# A nanobody against a Nitrososphaerota WYL domain-containing protein

The binder covered a surface of short strand segments and loops, including a stretch rich in glycine and serine. That surface belonged to a WYL domain-containing protein from unclassified Nitrososphaerota, possibly a single domain of it. All structures and binding effects here were computed, and none was measured.

Target sequence: MNTSIIRNAIANKEVIEFTYQGYPRVAEPHVYGIKAGKRKILVYQIGGLTSSGKIPDWRLVNIDEISGLRVIKDQKFAGPREYHEANYKDWDTVIASAK

Starting nanobody (VHH): EVQLLESGGGLVQAGDSLRLSCAASGRTFSIVYMGWFRQAPGKEREFVAAIDWSDGSTYYADSVKGRFTISRDNAKNTVYLQMNSLKPEDTAIYYCAAWARVRPKVTGGRIQQVYWGQGTQVTVSS

Structure prediction before any mutation:
């Protein structure tokens, strides 16, 4: 997994595409770090598919389960969104966060 | 907006086949995926199958892989769900779904919204 792509997308507020748990995802990457001992990214999923059909919604994603990661260069987001505090709480380490 | 009209539900026996259809109208150029969810009594709505409108790629829930096939007719903006080897646990209301861009020509975000059909009942008796 090339984490520099994730860190740069967060810093530049670029939307990413990836496959996770068998579903294609289009999402805003908001926080990357270590949570409960695992490398995770908090994303706001704005497109693709999910088992529930709830889009848009927040997803906490294990980076080790991501495949096909790409940045959509001409698609940016405004920055932090109002979120449930639990999504940002109890990170072991925050490596990158959208500002 | 996108409007969806489902058909093809009914009562069948375990082991039978059934074909569902869903026709889309309205802003069909904005469709990214089309497919199906289902909801059994007392359960949450769950994903069944979808087709990527641009390249024809298909996605299936594990519970239906090998038994159900999604296909499309581009000229009619219609998807079909061929359901083979039906089981009583397939009993549910089946909802057509379309994932469409809210404003498909806006540069920047690819925000999608899911549009739902009215649902069609599939009942599989033993």
């Amino acid at each position: 997994m090339n984490t520099s792509i994730i860190r740069n997308a967060i810093a530049n507020k670029e939307v990413i595409e990836f496959t996770y748990q068998g579903y294609p995802r289009v999402a805003e990457p908001h926080v990357y770090g270590i949570k409960a001992g695992k490398r995770k990214i908090l994303v706001y999923q704005i497109g693709g598919l999910t088992s529930s059909g709830k889009i848009p919604d927040w997803r906490l994603v294990n980076i080790d389960e991501i495949s096909g990661l790409r940045v959509i260069k001409d698609q940016k987001f405004a920055g932090p969104r109002e979120y449930h505090e639990a999504n940002y709480k109890d990170w072991d380490t925050v490596i990158a966060s959208a500002k | 907006e996108v409007q969806l009209l489902e058909s093809g539900g009914g009562l069948v026996q375990a082991g039978d086949s059934l074909r569902l259809s869903c026709a889309a109208s309205g802003r069909t150029f904005s469709i990214v995926y089309m497919g199906w969810f289902r909801q059994a009594p007392g359960k949450e709505r769950e994903f069944v199958a979808a087709i990527d409108w641009s390249d024809g790629s298909t996605y299936y829930a594990d519970s239906v892989k090998g038994r159900f096939t999604i296909s499309r007719d581009n000229a009619k903006n219609t998807v079909y769900l061929q359901m083979n080897s039906l089981k009583p646990e397939d009993t549910a209301i089946y909802y057509c779904a379309a994932w469409a861009r809210v404003r498909p020509k806006v540069t920047g975000g690819r925000i999608q919204q899911v549009y739902w059909g009215q649902g069609t009942q599939v009942t599989v008796s033993s």

Residues were numbered sequentially along each chain, without an antibody scheme. Each candidate was made from and compared with the parent sequence, the best design up to that point, and its changes were carried forward only if it did better.

## Y59F and R110M

The Y59F and R110M changes were predicted to help binding, and both entered the parent sequence. In CDR2, F59 lay against target P24 and L49 as tyrosine had, suggesting that this nonpolar contact needed no hydroxyl. CDR3 position 110 only grazed target I46 and Q75 either way, so the contacts did not explain the gain.

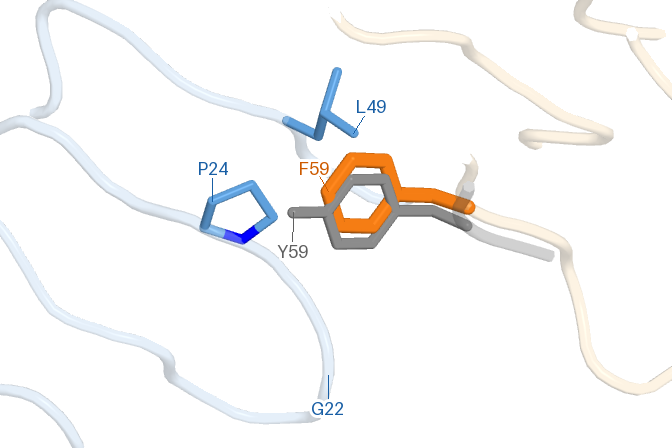
Y59F beside target G22, P24 and L49, with the old side chain gray, the new one orange and target residues blue. These views use one predicted model apiece and draw its polar contacts as dashes; the text follows the consensus of the predictions, so the two can differ.

## A50L and F59Y

The A50L/F59Y variant was dropped, with far worse predicted binding. It could not be placed reliably on the target. A50 in CDR2 had rested against target L49, and since tyrosine had already fitted at 59, crowding by the larger leucine was the likelier cause.

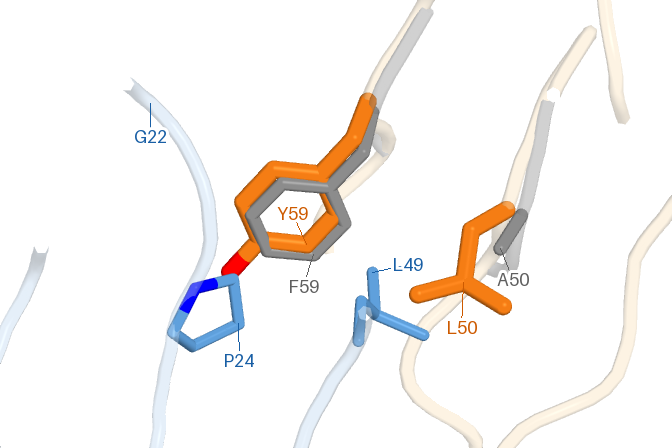
F59Y and A50L, overlaid on the parent pose, near target G22, P24 and L49.

## G109E and Q112Y

Together, G109E and Q112Y strongly destabilized the modelled complex. No dependable pose emerged. In CDR3, G109 had made no lasting contact, but Q112 had paired backbones with target I46, lain against G47 and hydrogen-bonded to the G48 backbone. A rigid ring may have fitted poorly where slender glutamine had reached.

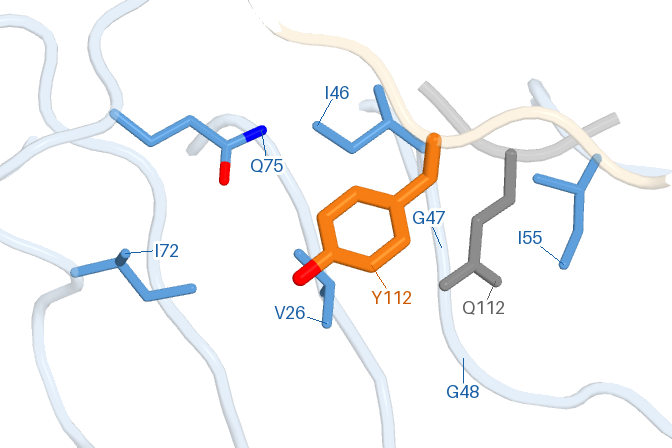
Q112Y among target I46, G47, G48 and I55.

## F59Y, W99Q and Q113W

The F59Y, W99Q and Q113W changes hurt predicted binding badly. In CDR3, Q99 kept tryptophan's hydrogen bond to the target G48 backbone but lost L49, which W113 now touched. Y59 added target Y23.

The pose shifted, and binder E44 gained a salt bridge with target K54. However, framework F37 left target S52, framework F47 lost its backbone bond to target S51, and Q112 left target G47. The new contacts apparently could not compensate.

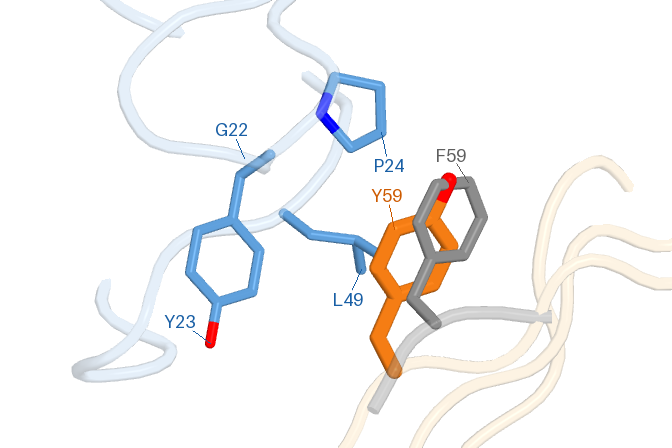
F59Y beside target Y23, P24 and L49.

## W99Y and I111T

The W99Y/I111T variant was set aside as a worse predicted binder. Y99 still met target L49 but lacked the hydrogen bond to the G48 backbone. In CDR3, the smaller, more polar T111 kept target I46 and lost P56. Either loss could have mattered.

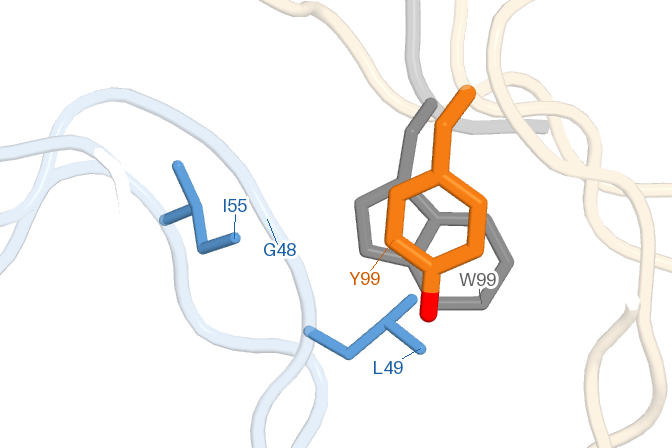
W99Y near target G48, L49 and I55.

## Y33I and Q112T

Y33I with Q112T left the predicted complex much less stable. Its pose was uncertain. Y33 in CDR1 had covered target G48 and L49, and Q112 had bonded to the same stretch. Both replacements were shorter and branched near the backbone, probably limiting their reach.

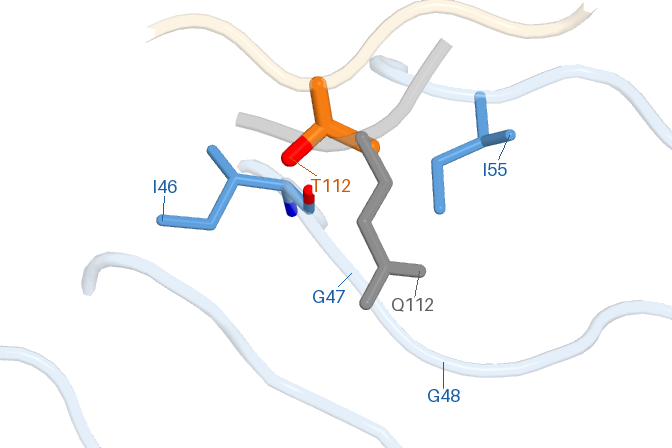
Q112T, overlaid on the parent pose, beside target I46, G47 and G48.

## Y33E, Q113N and V114A

The Y33E, Q113N and V114A changes were predicted to hurt binding severely. No trustworthy arrangement was found. Glutamate put a charge where a ring had met target L49, and alanine shortened the CDR3 valine that had leaned on target I55. Q113 had only brushed I55, making it a weaker suspect.

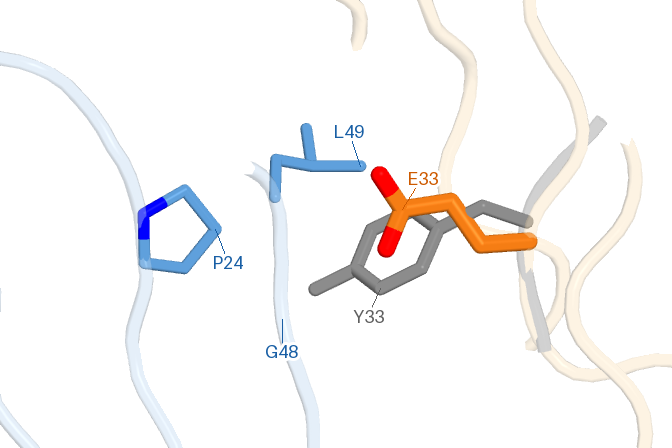
Y33E, overlaid on the parent pose, near target P24, G48 and L49.

## Y33S, T107S and Q112N

The Y33S/T107S/Q112N variant was discarded, its computed binding far poorer. It had no well-defined pose. Serine removed the ring over target L49, and asparagine kept glutamine's amide on an arm perhaps too short for target G48. T107 in CDR3 had scarcely reached target R81.

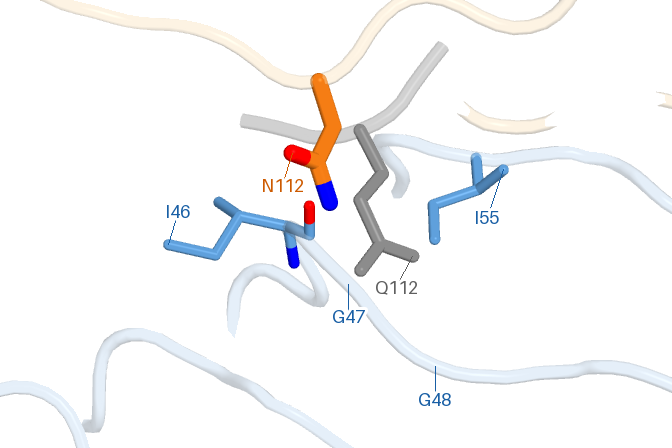
Q112N, overlaid on the parent pose, beside target I46, G47 and G48.

## Y33P and I111F

Combining Y33P and I111F greatly destabilized the modelled complex. The binder's position became uncertain. Proline removed both the ring over target G48 and L49 and a backbone hydrogen-bond donor, while phenylalanine may have been too bulky against target I46 and P56.

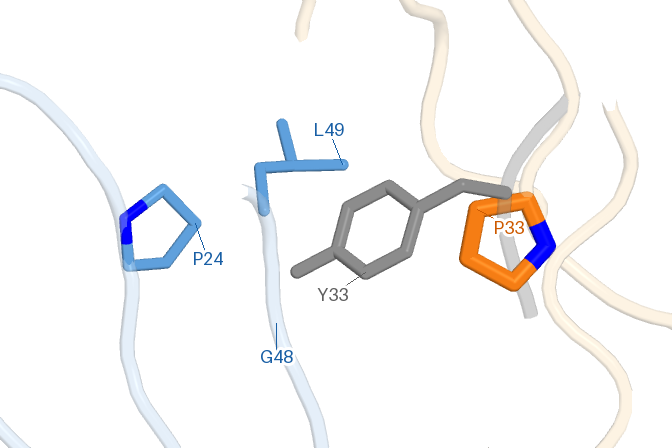
Y33P, overlaid on the parent pose, near target P24, G48 and L49.

## G108A and I111L

The G108A and I111L changes sharply reduced predicted binding. L111 kept target I46 but lost P56, and CDR3 position 108 stayed clear of the target. This seemed too little to explain so large a fall. Isoleucine's branching or glycine's flexibility may have helped shape the loop.

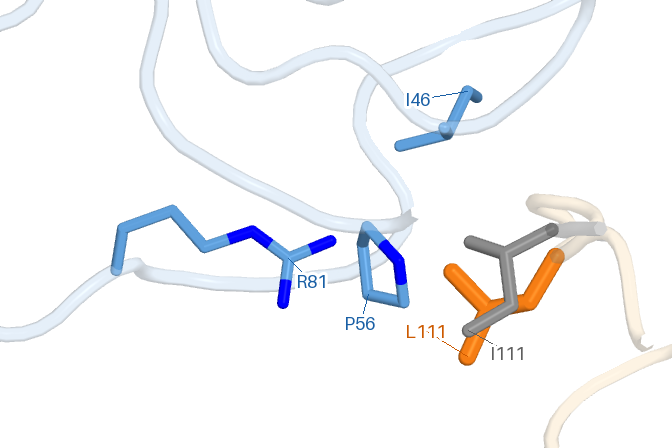
I111L near target I46, P56 and R81.

## Y33V, A50S and V114Y

The Y33V/A50S/V114Y variant was dropped for much weaker predicted binding. No convincing pose remained. The changes shrank one partner of target L49, made another polar and added bulk beside target I55. Their effects could not be separated.

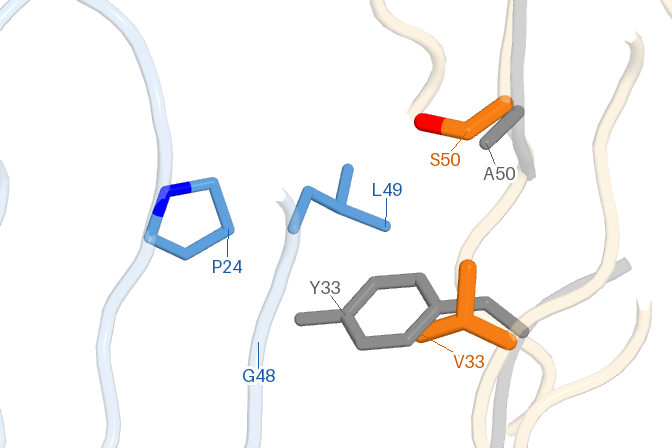
Y33V and A50S, overlaid on the parent pose, around target P24, G48 and L49.

## Y33P and V114T

Y33P with V114T markedly destabilized the computed complex. P33 lost tyrosine's hold on target G48 and L49, and T114 lost valine's on target I55. Threonine is about valine's size, so polarity may have been the difficulty at 114.

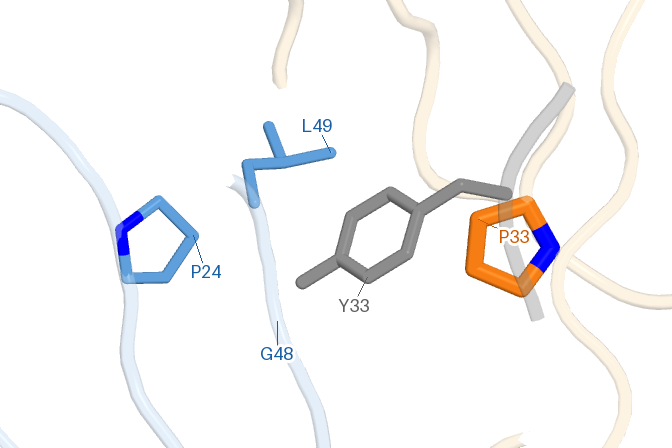
Y33P near target P24, G48 and L49.

## P104D and V106P

The P104D and V106P changes helped predicted binding and joined the parent sequence. Neither CDR3 position had held a steady contact, but D104 now formed a salt bridge with target R81, a plausible source of the gain. P106 stayed off the target, though it may have stiffened the loop. Y33 lost its contact with target G48.

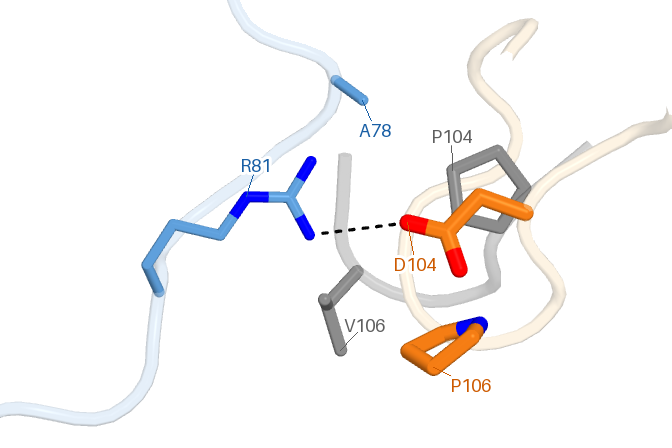
P104D and V106P near target A78 and R81.

## F59W and Q112Y

The F59W/Q112Y variant was rejected, with binding predicted to be far worse. It lacked a reliable pose. Tryptophan enlarged the ring against target P24 and L49, but Q112Y had now appeared in two such candidates, casting more suspicion on the loss of glutamine beside target G47 and G48.

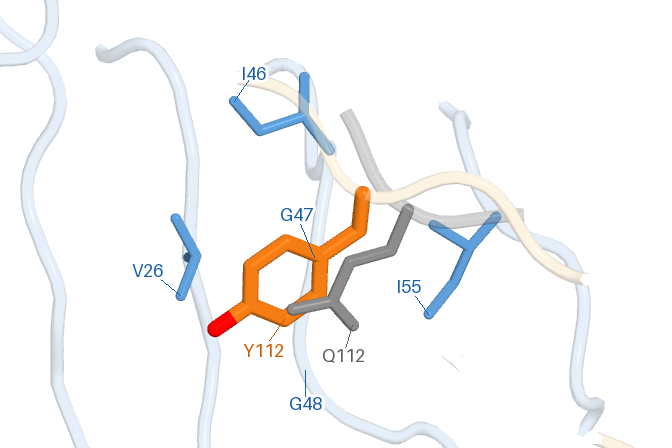
Q112Y among target I46, G47, G48 and I55.

## Y33V and G109M

Y33V together with G109M heavily destabilized the predicted complex. The pose could not be settled. Valine removed the ring that lay on target P24 and L49 in this parent sequence, and methionine added a long side chain where glycine had skimmed target A78.

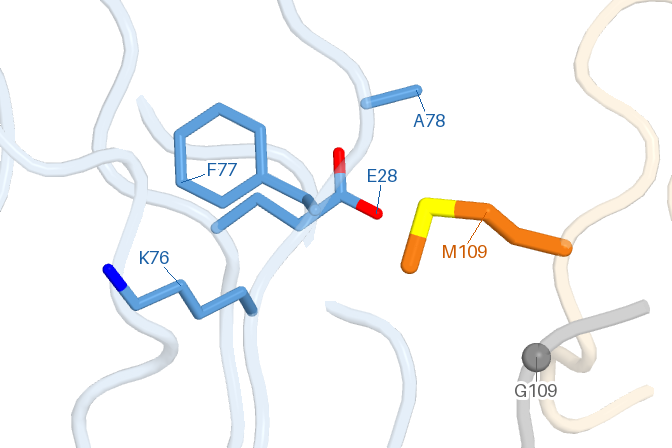
G109M near target K76, F77 and A78.

## A50P and I111V

The A50P and I111V changes were computed to hurt binding greatly. No clear docking arrangement resulted. Proline may have distorted the binder backbone beneath target L49, while valine offered less nonpolar surface to target I46.

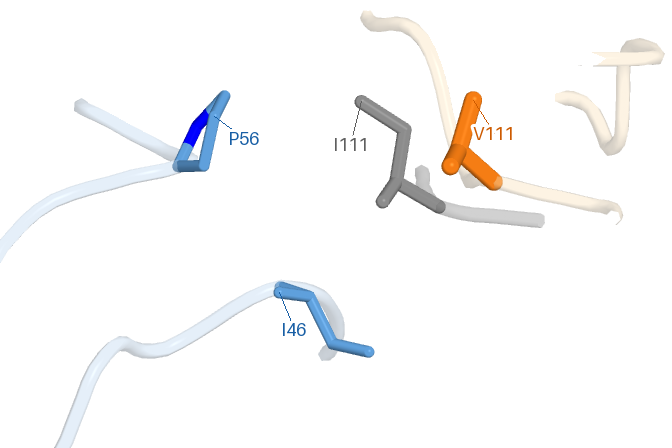
I111V, overlaid on the parent pose, beside target I46 and P56.

## F59V, M110R and V114I

The F59V/M110R/V114I variant was a keeper, with better predicted binding, and became the parent sequence. V59 kept target L49 and traded P24 for Y23, so a ring was not required there. The longer I114 retained target I55 and also reached G53, possibly filling the space better. The restored R110 remained at the fringe of target I46 and Q75.

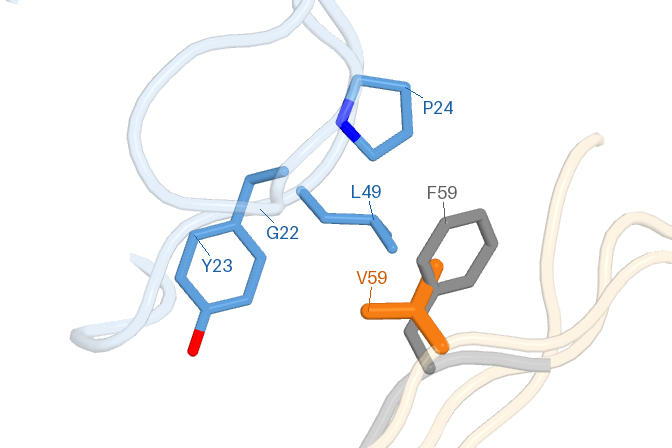
F59V beside target Y23, P24 and L49.

## Y33F and I114T

Y33F with I114T made the modelled complex far less stable. F33 kept target L49 and added G48, while T114 exchanged packing against target G53 and I55 for a hydrogen bond to the G53 backbone. Binder F47 also lost target L49, and W99 lost its bond to target G48. The new polar contact seemed a poor substitute for nonpolar packing, although the missing hydroxyl at 33 could have contributed.

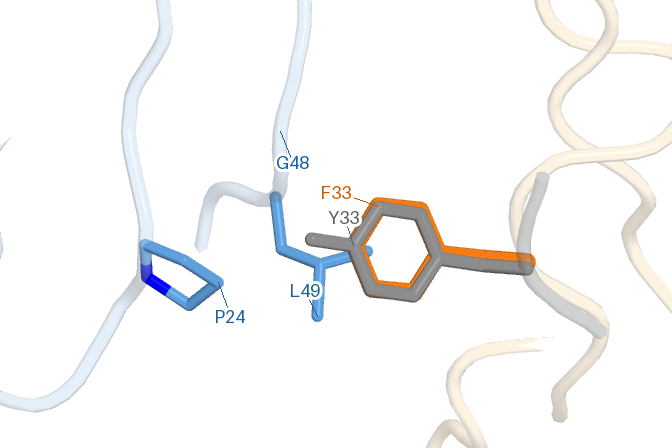
Y33F near target P24, G48 and L49.

## D55N and V59Y

The D55N and V59Y changes were about neutral for predicted binding and were not carried forward. CDR2 position 55 made no steady contact as either residue. Y59 kept target L49 and swapped Y23 for P24, suggesting that this position had more than one workable fit.

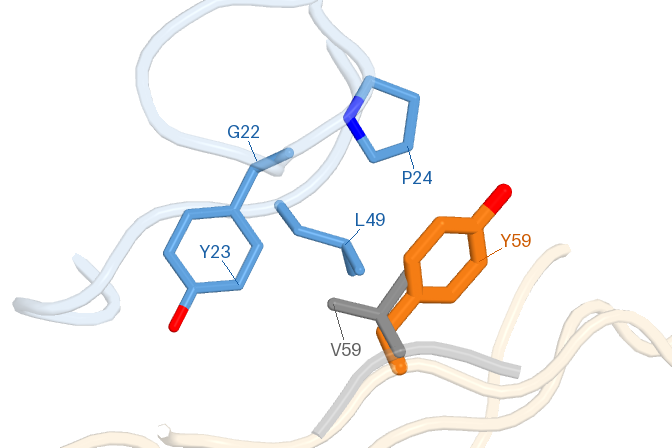
V59Y beside target Y23, P24 and L49.

## What the predictions favored

The best design carried Y59V, P104D, V106P and V114I. Its predicted binding was far better than that of the starting nanobody, and its interface was modelled with confidence.

Final sequence: EVQLLESGGGLVQAGDSLRLSCAASGRTFSIVYMGWFRQAPGKEREFVAAIDWSDGSTVYADSVKGRFTISRDNAKNTVYLQMNSLKPEDTAIYYCAAWARVRDKPTGGRIQQIYWGQGTQVTVSS

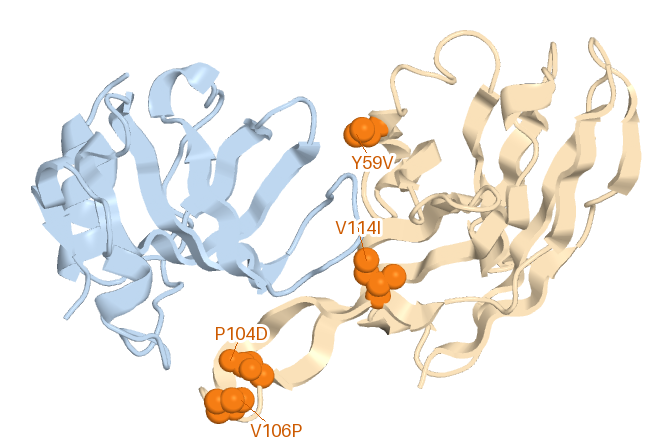
The final complex, with the target pale blue, the binder pale orange and side chains that differ from the start as orange spheres.

The predictions favored a largely nonpolar enclosure for target L49, built from binder Y33, F47, a small A50, V59 and W99. Position 59 accepted valine, phenylalanine or tyrosine. Framework F37 and F47 lay along target S51 to G53, with a backbone hydrogen bond from F47 to S51.

In CDR3, they favored hydrogen bonds to the target backbone, from Q112 to I46 and G48 and from W99 to G48. Branched nonpolar side chains suited the flanks, with I111 against target I46 and P56, and I114 against target G53 and I55. At the edge, an acidic D104 paired with target R81, and T107 rested on target A78.

The predictions argued against replacing Y33, A50, W99, I111 or Q112, and against small or polar residues at 114. Every candidate that did so fared worse, though each carried several changes, so no single substitution could be blamed with certainty.